# Designing a minibinder against a DUF4240 domain-containing protein

The target was a DUF4240 domain-containing protein, and the sequence used may represent one domain of it. Its binding site combined acidic residues, including E21, D23, D67, E105 and E132, with the aromatic side chains of Y71, W103 and Y109.

Target sequence: MNENSFWQLIEACGPARPDPEGDELADALASRLMSGPVAAVIGFAEQLAWALYRLDRREYGADLSGDAFLYSRAAVVAAGRAEFESVLGDPALFRPYRDGLVWAEALLYVPDRAYGHLTGEPWDRRTRYSCESYSNSAGWARA

Starting binder sequence: MRKTRPDTARDRALDRARRFPIRKAALRAYRRGEITREEALEILERYSEPGEPPLRAFLEAIA

Folding the sequences together gives this model.
Amino acid sequence: MNENSFWQLIEACGPARPDPEGDELADALASRLMSGPVAAVIGFAEQLAWALYRLDRREYGADLSGDAFLYSRAAVVAAGRAEFESVLGDPALFRPYRDGLVWAEALLYVPDRAYGHLTGEPWDRRTRYSCESYSNSAGWARA
Amino acid sequence: MRKTRPDTARDRALDRARRFPIRKAALRAYRRGEITREEALEILERYSEPGEPPLRAFLEAIA
């Protein structure tokens, strides 16, 4: 799954109403990916990790615990490509997410759900980029 | 030999994945009226780190 297809899928699955915890989006994405192929699930996980990695920077998360920062970054991804790119270009736009009323922890488990459905095996694959907070060393380097 | 273990990030991810369905079940039970506000809070506190958005949002909703 390439980057354009990743964002097209997120936007196609986006709920028609407010989804502050990301649950409706995550359920729709998992259902779509459960149709296979497994390569699409792996590609989705890679694109998700890449998007989260790009937001893993001091200017976004300096005051947040690792998990709070991760969940808030996931909410930016859940908001779609236009919002993601706006936030990536301007850390001030991350403020509503860091204040803790919009998060999307459920998005993080979409690959696990779809992979388990298709293969019967637990998700135990590493992605090229880590979604874990503070793993993007360049984003946390000083000066 | 090394202070940092190779799978520490994986252990955090597994721990998050284990706690998530427990918190979601508690919130669903509360919304259905099957458990009290105090029972839901006790579960959310046990299965959340301080300041995590699901716990913070629940505390604000019941304030």

The 63-residue binder met this site mainly through its arginine-rich first helix, along with a later loop and the start of its third helix. Each round made one change to the running best. All structures, and all gains or losses in binding, were computed rather than measured.

## Round 1: T4S

T4S left predicted affinity about level, and threonine was retained. Neither residue made a steady target contact from this loop near the binder's N-terminus, so the lost methyl group had no evident role in the interface.

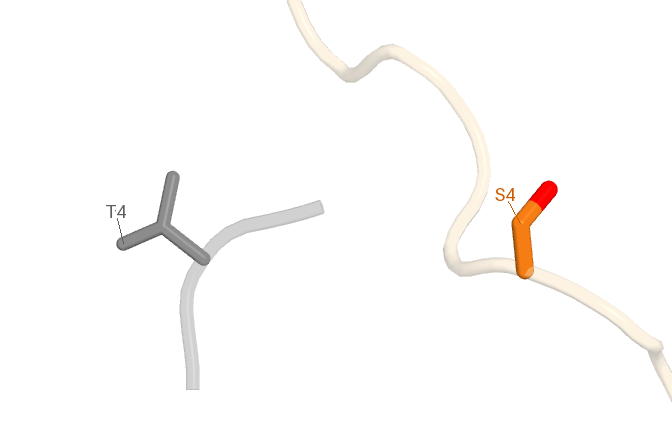
T4S, with the old binder laid onto the new pose and no target residue near enough to draw; close-ups show old side chains in gray, new ones in orange and target residues in blue. Throughout, dashed lines are the polar contacts of just the one model drawn; the text follows the consensus of the predictions, so the two can differ.

## Round 2: A17D

Given A17D, binding was expected to be greatly diminished. In the first helix, A17 had rested against the target's Y109, whereas the variant could not be placed with confidence. A carboxylate probably suited this close aromatic contact poorly, in both size and charge.

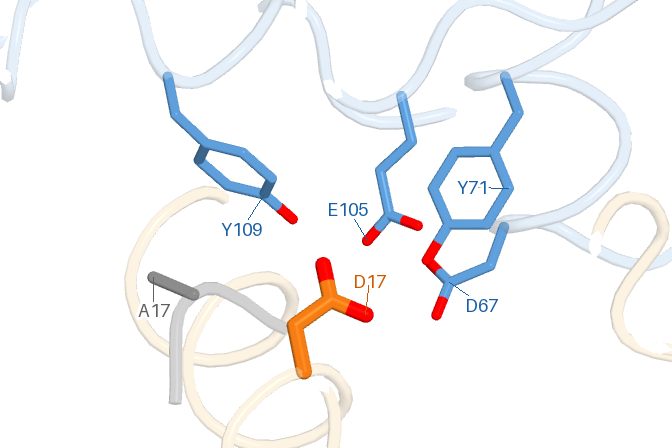
A17D laid onto the earlier pose, with target D67, Y71, E105 and Y109.

## Round 3: R31F

R31F sent predicted binding sharply downward. R31, in the first helix, had formed a salt bridge with the target's E21, and no reliable pose emerged with phenylalanine. The neutral ring could not replace that charge pairing, which may explain the loss.

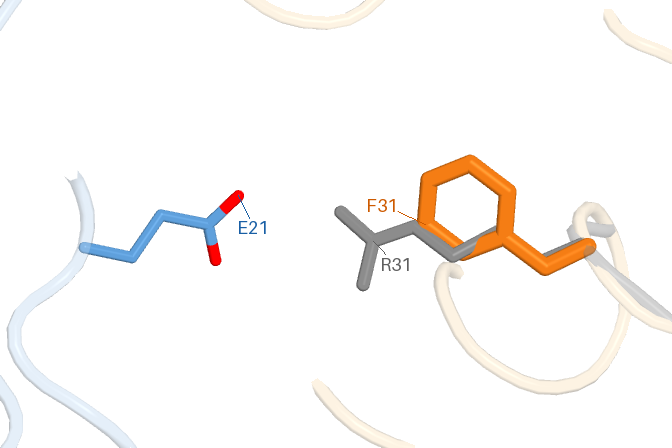
R31F laid onto the earlier pose, with target E21.

## Round 4: R16N

R16N left modelled affinity far below the running best. From the first helix, R16 had bridged target D67 and E132, packed against D67, L70 and Y71, and made a backbone hydrogen bond with Y109. Short, neutral asparagine presumably lacked the reach and charge for this network, and the variant's placement was uncertain.

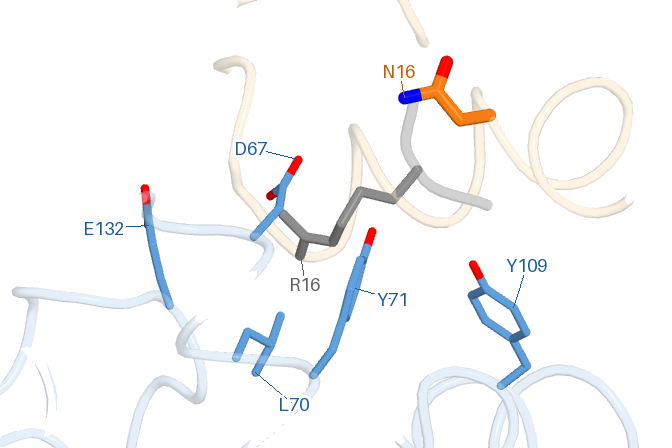
R16N with target D67, L70, Y71, Y109 and E132.

## Round 5: E52S

Predicted binding stayed about level with E52S, which was not adopted. The binder's loop residue E52 had packed against target Y71 while lying near the like charge of D67; serine made no steady contact. Relief of repulsion may have offset the lost packing.

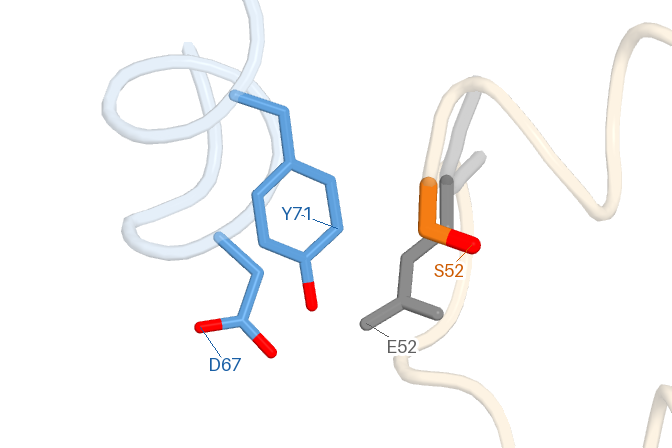
E52S with target D67 and Y71.

## Round 6: K24L

The K24L variant was predicted to bind far worse. K24, in the first helix, had paired with target E21 and D23, and leucine yielded no dependable pose. A hydrocarbon side chain probably left these acids without a suitable partner.

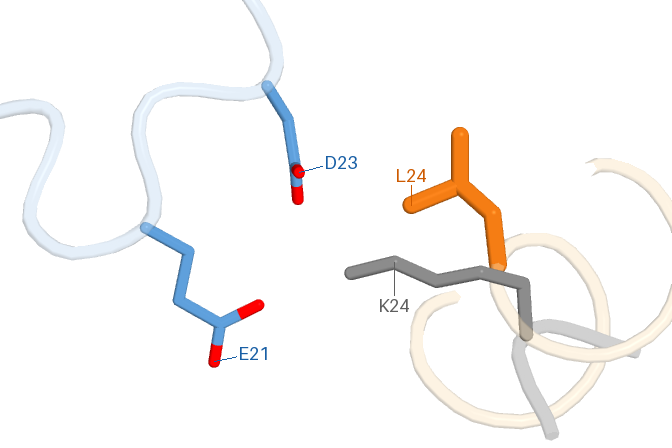
K24L with target E21 and D23.

## Round 7: A9R

A9R lowered predicted affinity. A9, early in the first helix, had only grazed target E132, while arginine packed against E132 and S135. The binder's R16 meanwhile gained packing with target Y109 and lost it with D67. That disturbance may have outweighed the added contact.

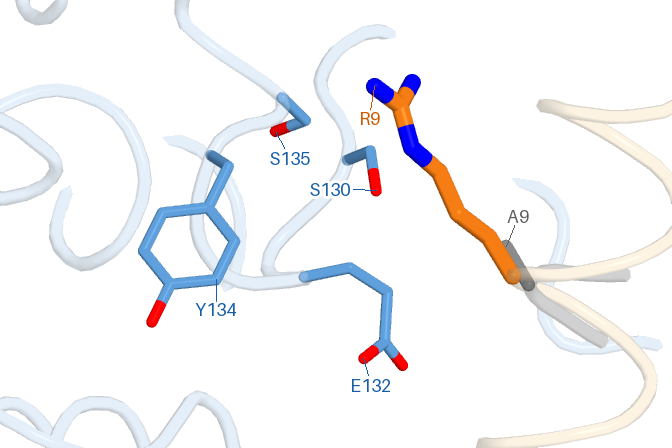
A9R with target S130, E132, Y134 and S135.

## Round 8: A17V

With A17V, expected binding was greatly weakened. Alanine's contact with target Y109 gave way to an uncertain pose. Because nonpolar valine fared as poorly as aspartate, limited room was a likelier shared explanation than charge, although both residues also favor helices less than alanine does.

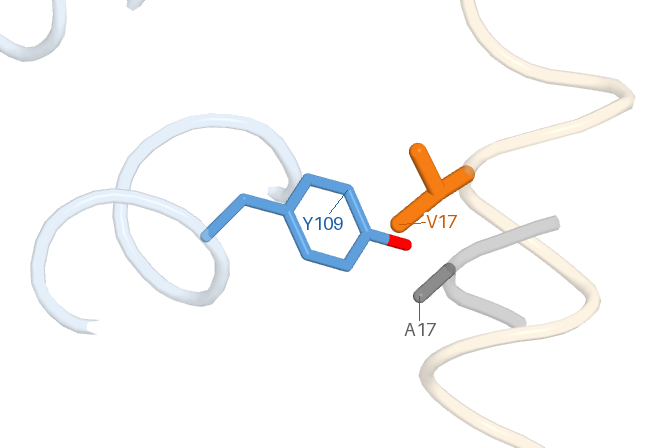
A17V with target Y109.

## Round 9: K24N

For K24N, the predicted direction was steeply downward. Lysine had bridged target E21 and D23, but asparagine gave no trustworthy placement. Together with K24L, this suggested that the position needed a long, positively charged side chain and that polarity alone was insufficient.

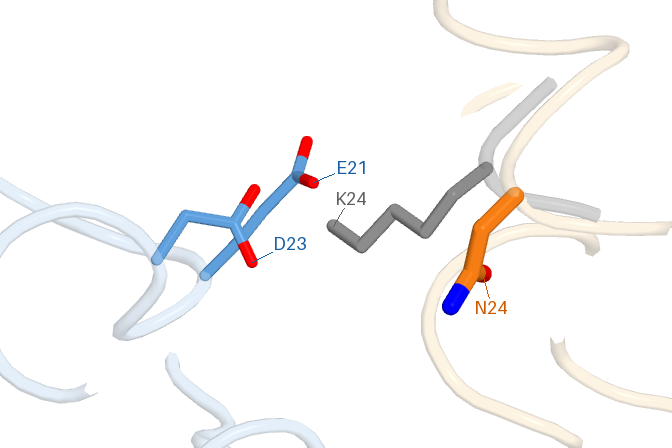
K24N laid onto the earlier pose, with target E21 and D23.

## Round 10: A9E

A9E roughly retained the computed affinity of the running best, and alanine stayed. Where alanine had scarcely reached target E132, glutamate packed against it and hydrogen-bonded to target S130. Proximity between the two acids may have cancelled any benefit. Neither larger residue tried here turned extra contact into a predicted gain.

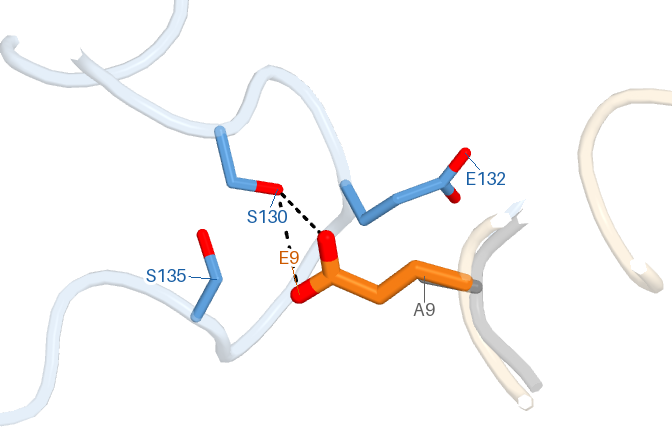
A9E with target S130, E132 and S135.

## Round 11: R16K

Modelled binding dropped steeply with R16K. Lysine preserved the charge, yet no convincing pose replaced arginine's network around target D67, Y71 and E132. With asparagine also disfavored, the position appeared to depend on arginine's reach and its flat guanidinium group, which can donate hydrogen bonds in several directions.

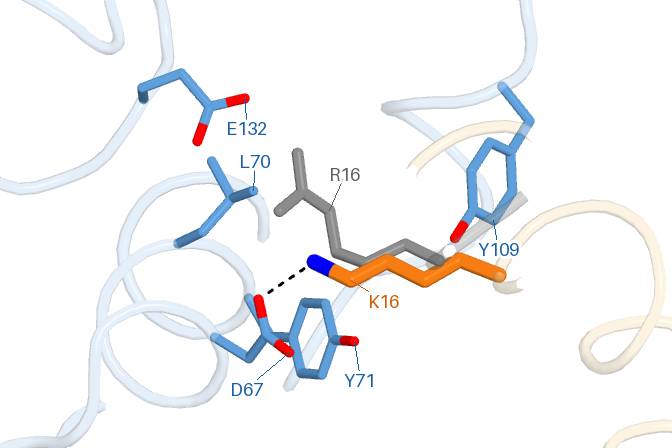
R16K with target D67, L70, Y71, Y109 and E132.

## Round 12: G51D

The G51D variant was predicted to bind better and became the running best. G51, in the loop before the third helix, had just brushed target A68. Aspartate hydrogen-bonded to both the backbone and side chain of target S65. The binder's R23 also gained a hydrogen bond to target Y71, and its E49 packed against S65. The short carboxylate plausibly helped secure the loop.

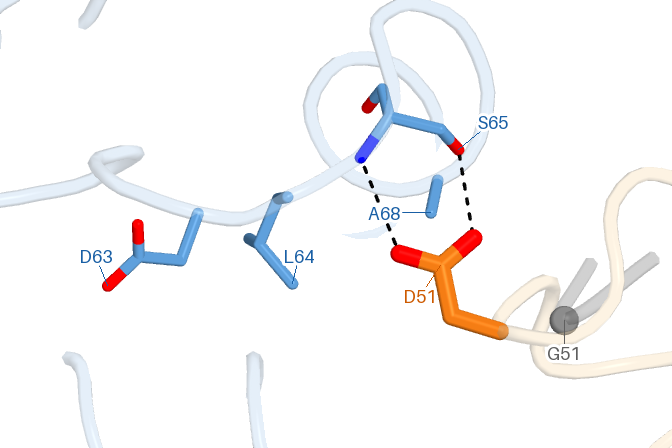
G51D with target D63, L64, S65 and A68.

## Round 13: D51E

D51E reduced predicted affinity, so aspartate was kept. Glutamate lost both hydrogen bonds to target S65, and the pose shifted. The binder's R23 gained packing with target Y71, and its L27 with E21 and L101, but R16's packing and R19's salt bridge with target D67 disappeared. As the charge was unchanged, aspartate's advantage probably lay in its length.

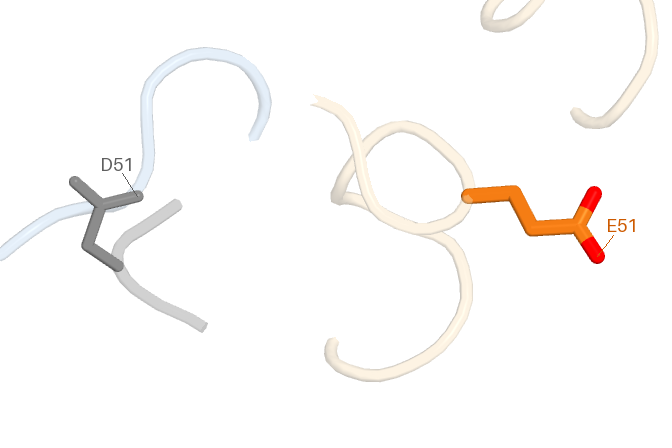
D51E, with the old binder laid onto the new pose and no target residue near enough to draw.

## Round 14: T4S

Given T4S, now alongside D51, binding was expected to improve, and the change was carried forward. Neither threonine nor serine steadily touched the target, so the contacts did not explain the gain. Its neutral result in round 1 argued against a general preference for serine.

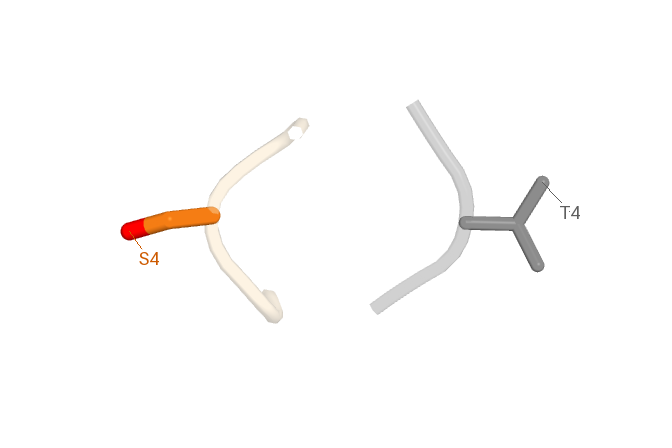
T4S, with the old binder laid onto the new pose and no target residue close enough to show.

## Round 15: R12T

R12T moved predicted binding far downward. R12, in the first helix, had formed a salt bridge with target E132, which threonine hardly reached. Losing both length and positive charge beside this acidic patch was the likely cause.

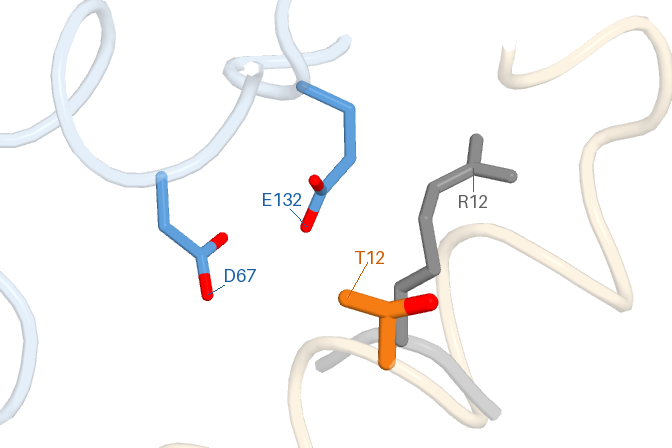
R12T with target D67 and E132.

## Round 16: A57E

A57E improved computed affinity and became the running best. In the third helix, A57 had packed against target W103, while glutamate only skimmed target L101. The binder's K24 lost its bridge to target E21 and gained one to D27, also approaching the like charge of R113. Binder R31 gained packing with target P20, whereas the D7 bridge to target R126 and R16's packing with target L70 were lost. Any benefit therefore seemed indirect, arising from this rearrangement.

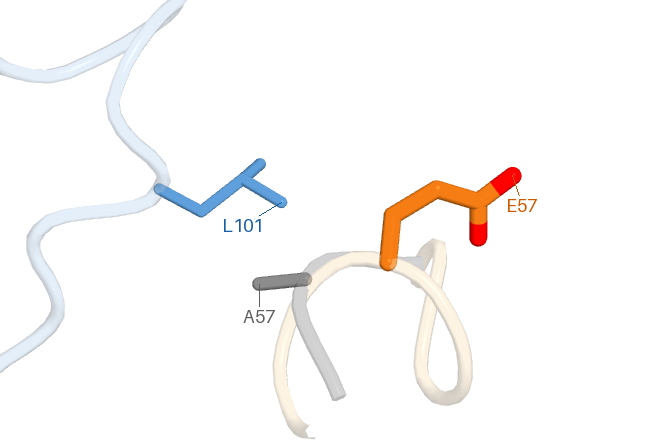
A57E, with the old binder laid onto the new pose, beside target L101.

## Round 17: E57M

Predicted binding fell sharply with E57M. Like glutamate, methionine made only marginal contact with target L101, so local packing did not explain the difference. Binder D51 gained packing with target S65, and K24 moved from target D27 and R113 to pair with D23. Glutamate may have favored a better arrangement than either nonpolar residue, though the mechanism remained unclear.

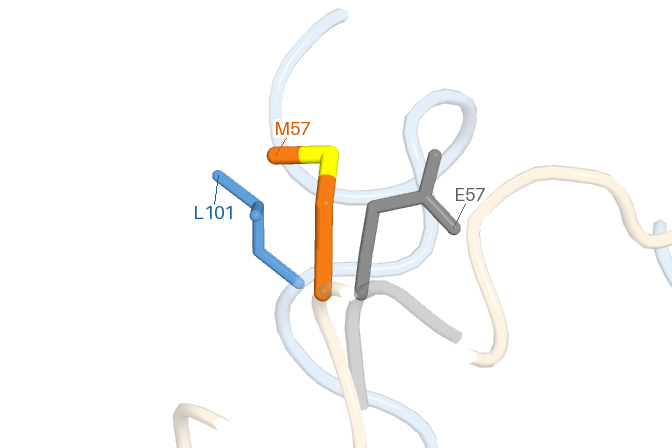
E57M, with the old binder laid onto the new pose, beside target L101.

## Round 18: F20M

The F20M variant was expected to bind much worse. F20, in the first helix, had packed against target E105, A106 and Y109, and methionine left the pose unresolved. A flexible chain probably could not reproduce the broad, rigid face of the ring.

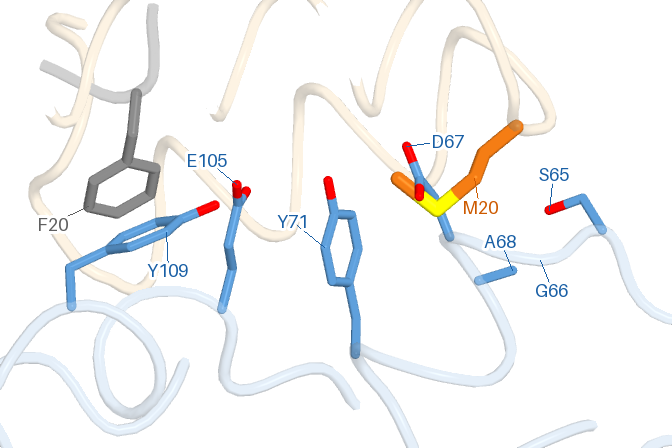
F20M laid onto the earlier pose, with nearby target residues including Y71, E105 and Y109.

## Round 19: F20L

F20L greatly lowered predicted affinity. Leucine likewise gave no credible pose in place of phenylalanine's packing against target E105, A106 and Y109. Both substitutes were hydrophobic, which suggested that aromatic shape mattered as well.

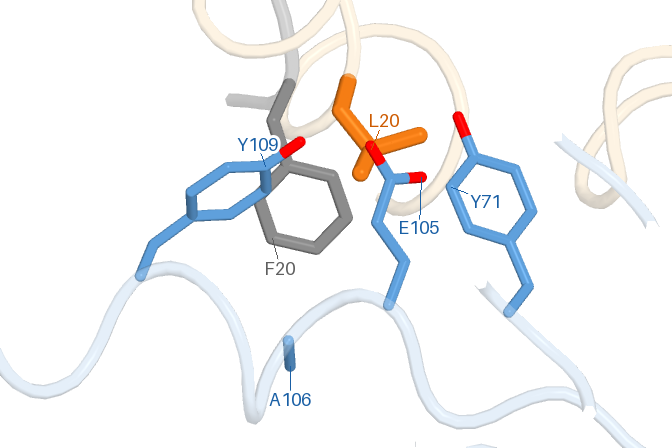
F20L laid onto the earlier pose, with target Y71, E105, A106 and Y109.

## The final design

The best design came from round 16 and carried T4S, G51D and A57E. It was predicted to bind far better than the starting design, with a confidently modelled interface.

Final binder sequence: MRKSRPDTARDRALDRARRFPIRKAALRAYRRGEITREEALEILERYSEPDEPPLREFLEAIA

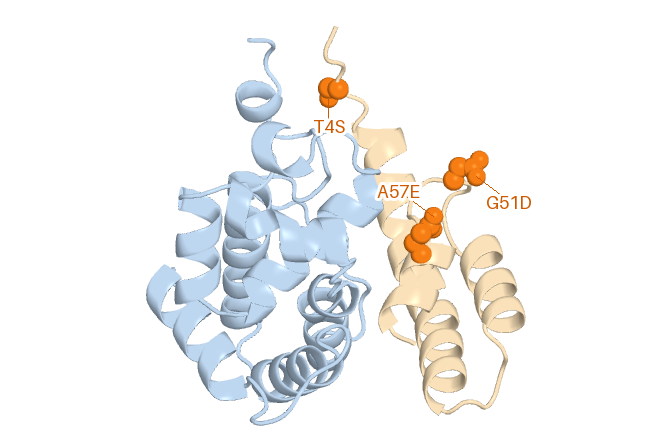
The final complex, with the target in pale blue, the binder in pale orange and the changed side chains as orange spheres.

## What the target wanted from a binder

The predictions favored long, positive side chains along the binder's first helix, facing the target's acids. In the final model, R16 bridged D67 and E132, R12 paired with D67, K24 with D27, and R31 with E21. Between these charges, they favored a small alanine at binder position 17 and an aromatic phenylalanine at 20, both against target Y109. Other contacts were never tested: binder R10 and R23 paired with target D124 and E105, while binder P53, P54, L55 and F58 packed against target W103.

Acids were preferred at binder positions 51 and 57, specifically aspartate at 51 and glutamate at 57, although neither held a steady target contact in the final model. Serine at 4 had only weak, unexplained support.

The predictions advised against neutralizing binder positions 12, 16, 24 or 31, substituting lysine at 16, enlarging A17 or removing the ring of F20. Arginine at 9, glutamate at 51 and methionine at 57 were also disfavored.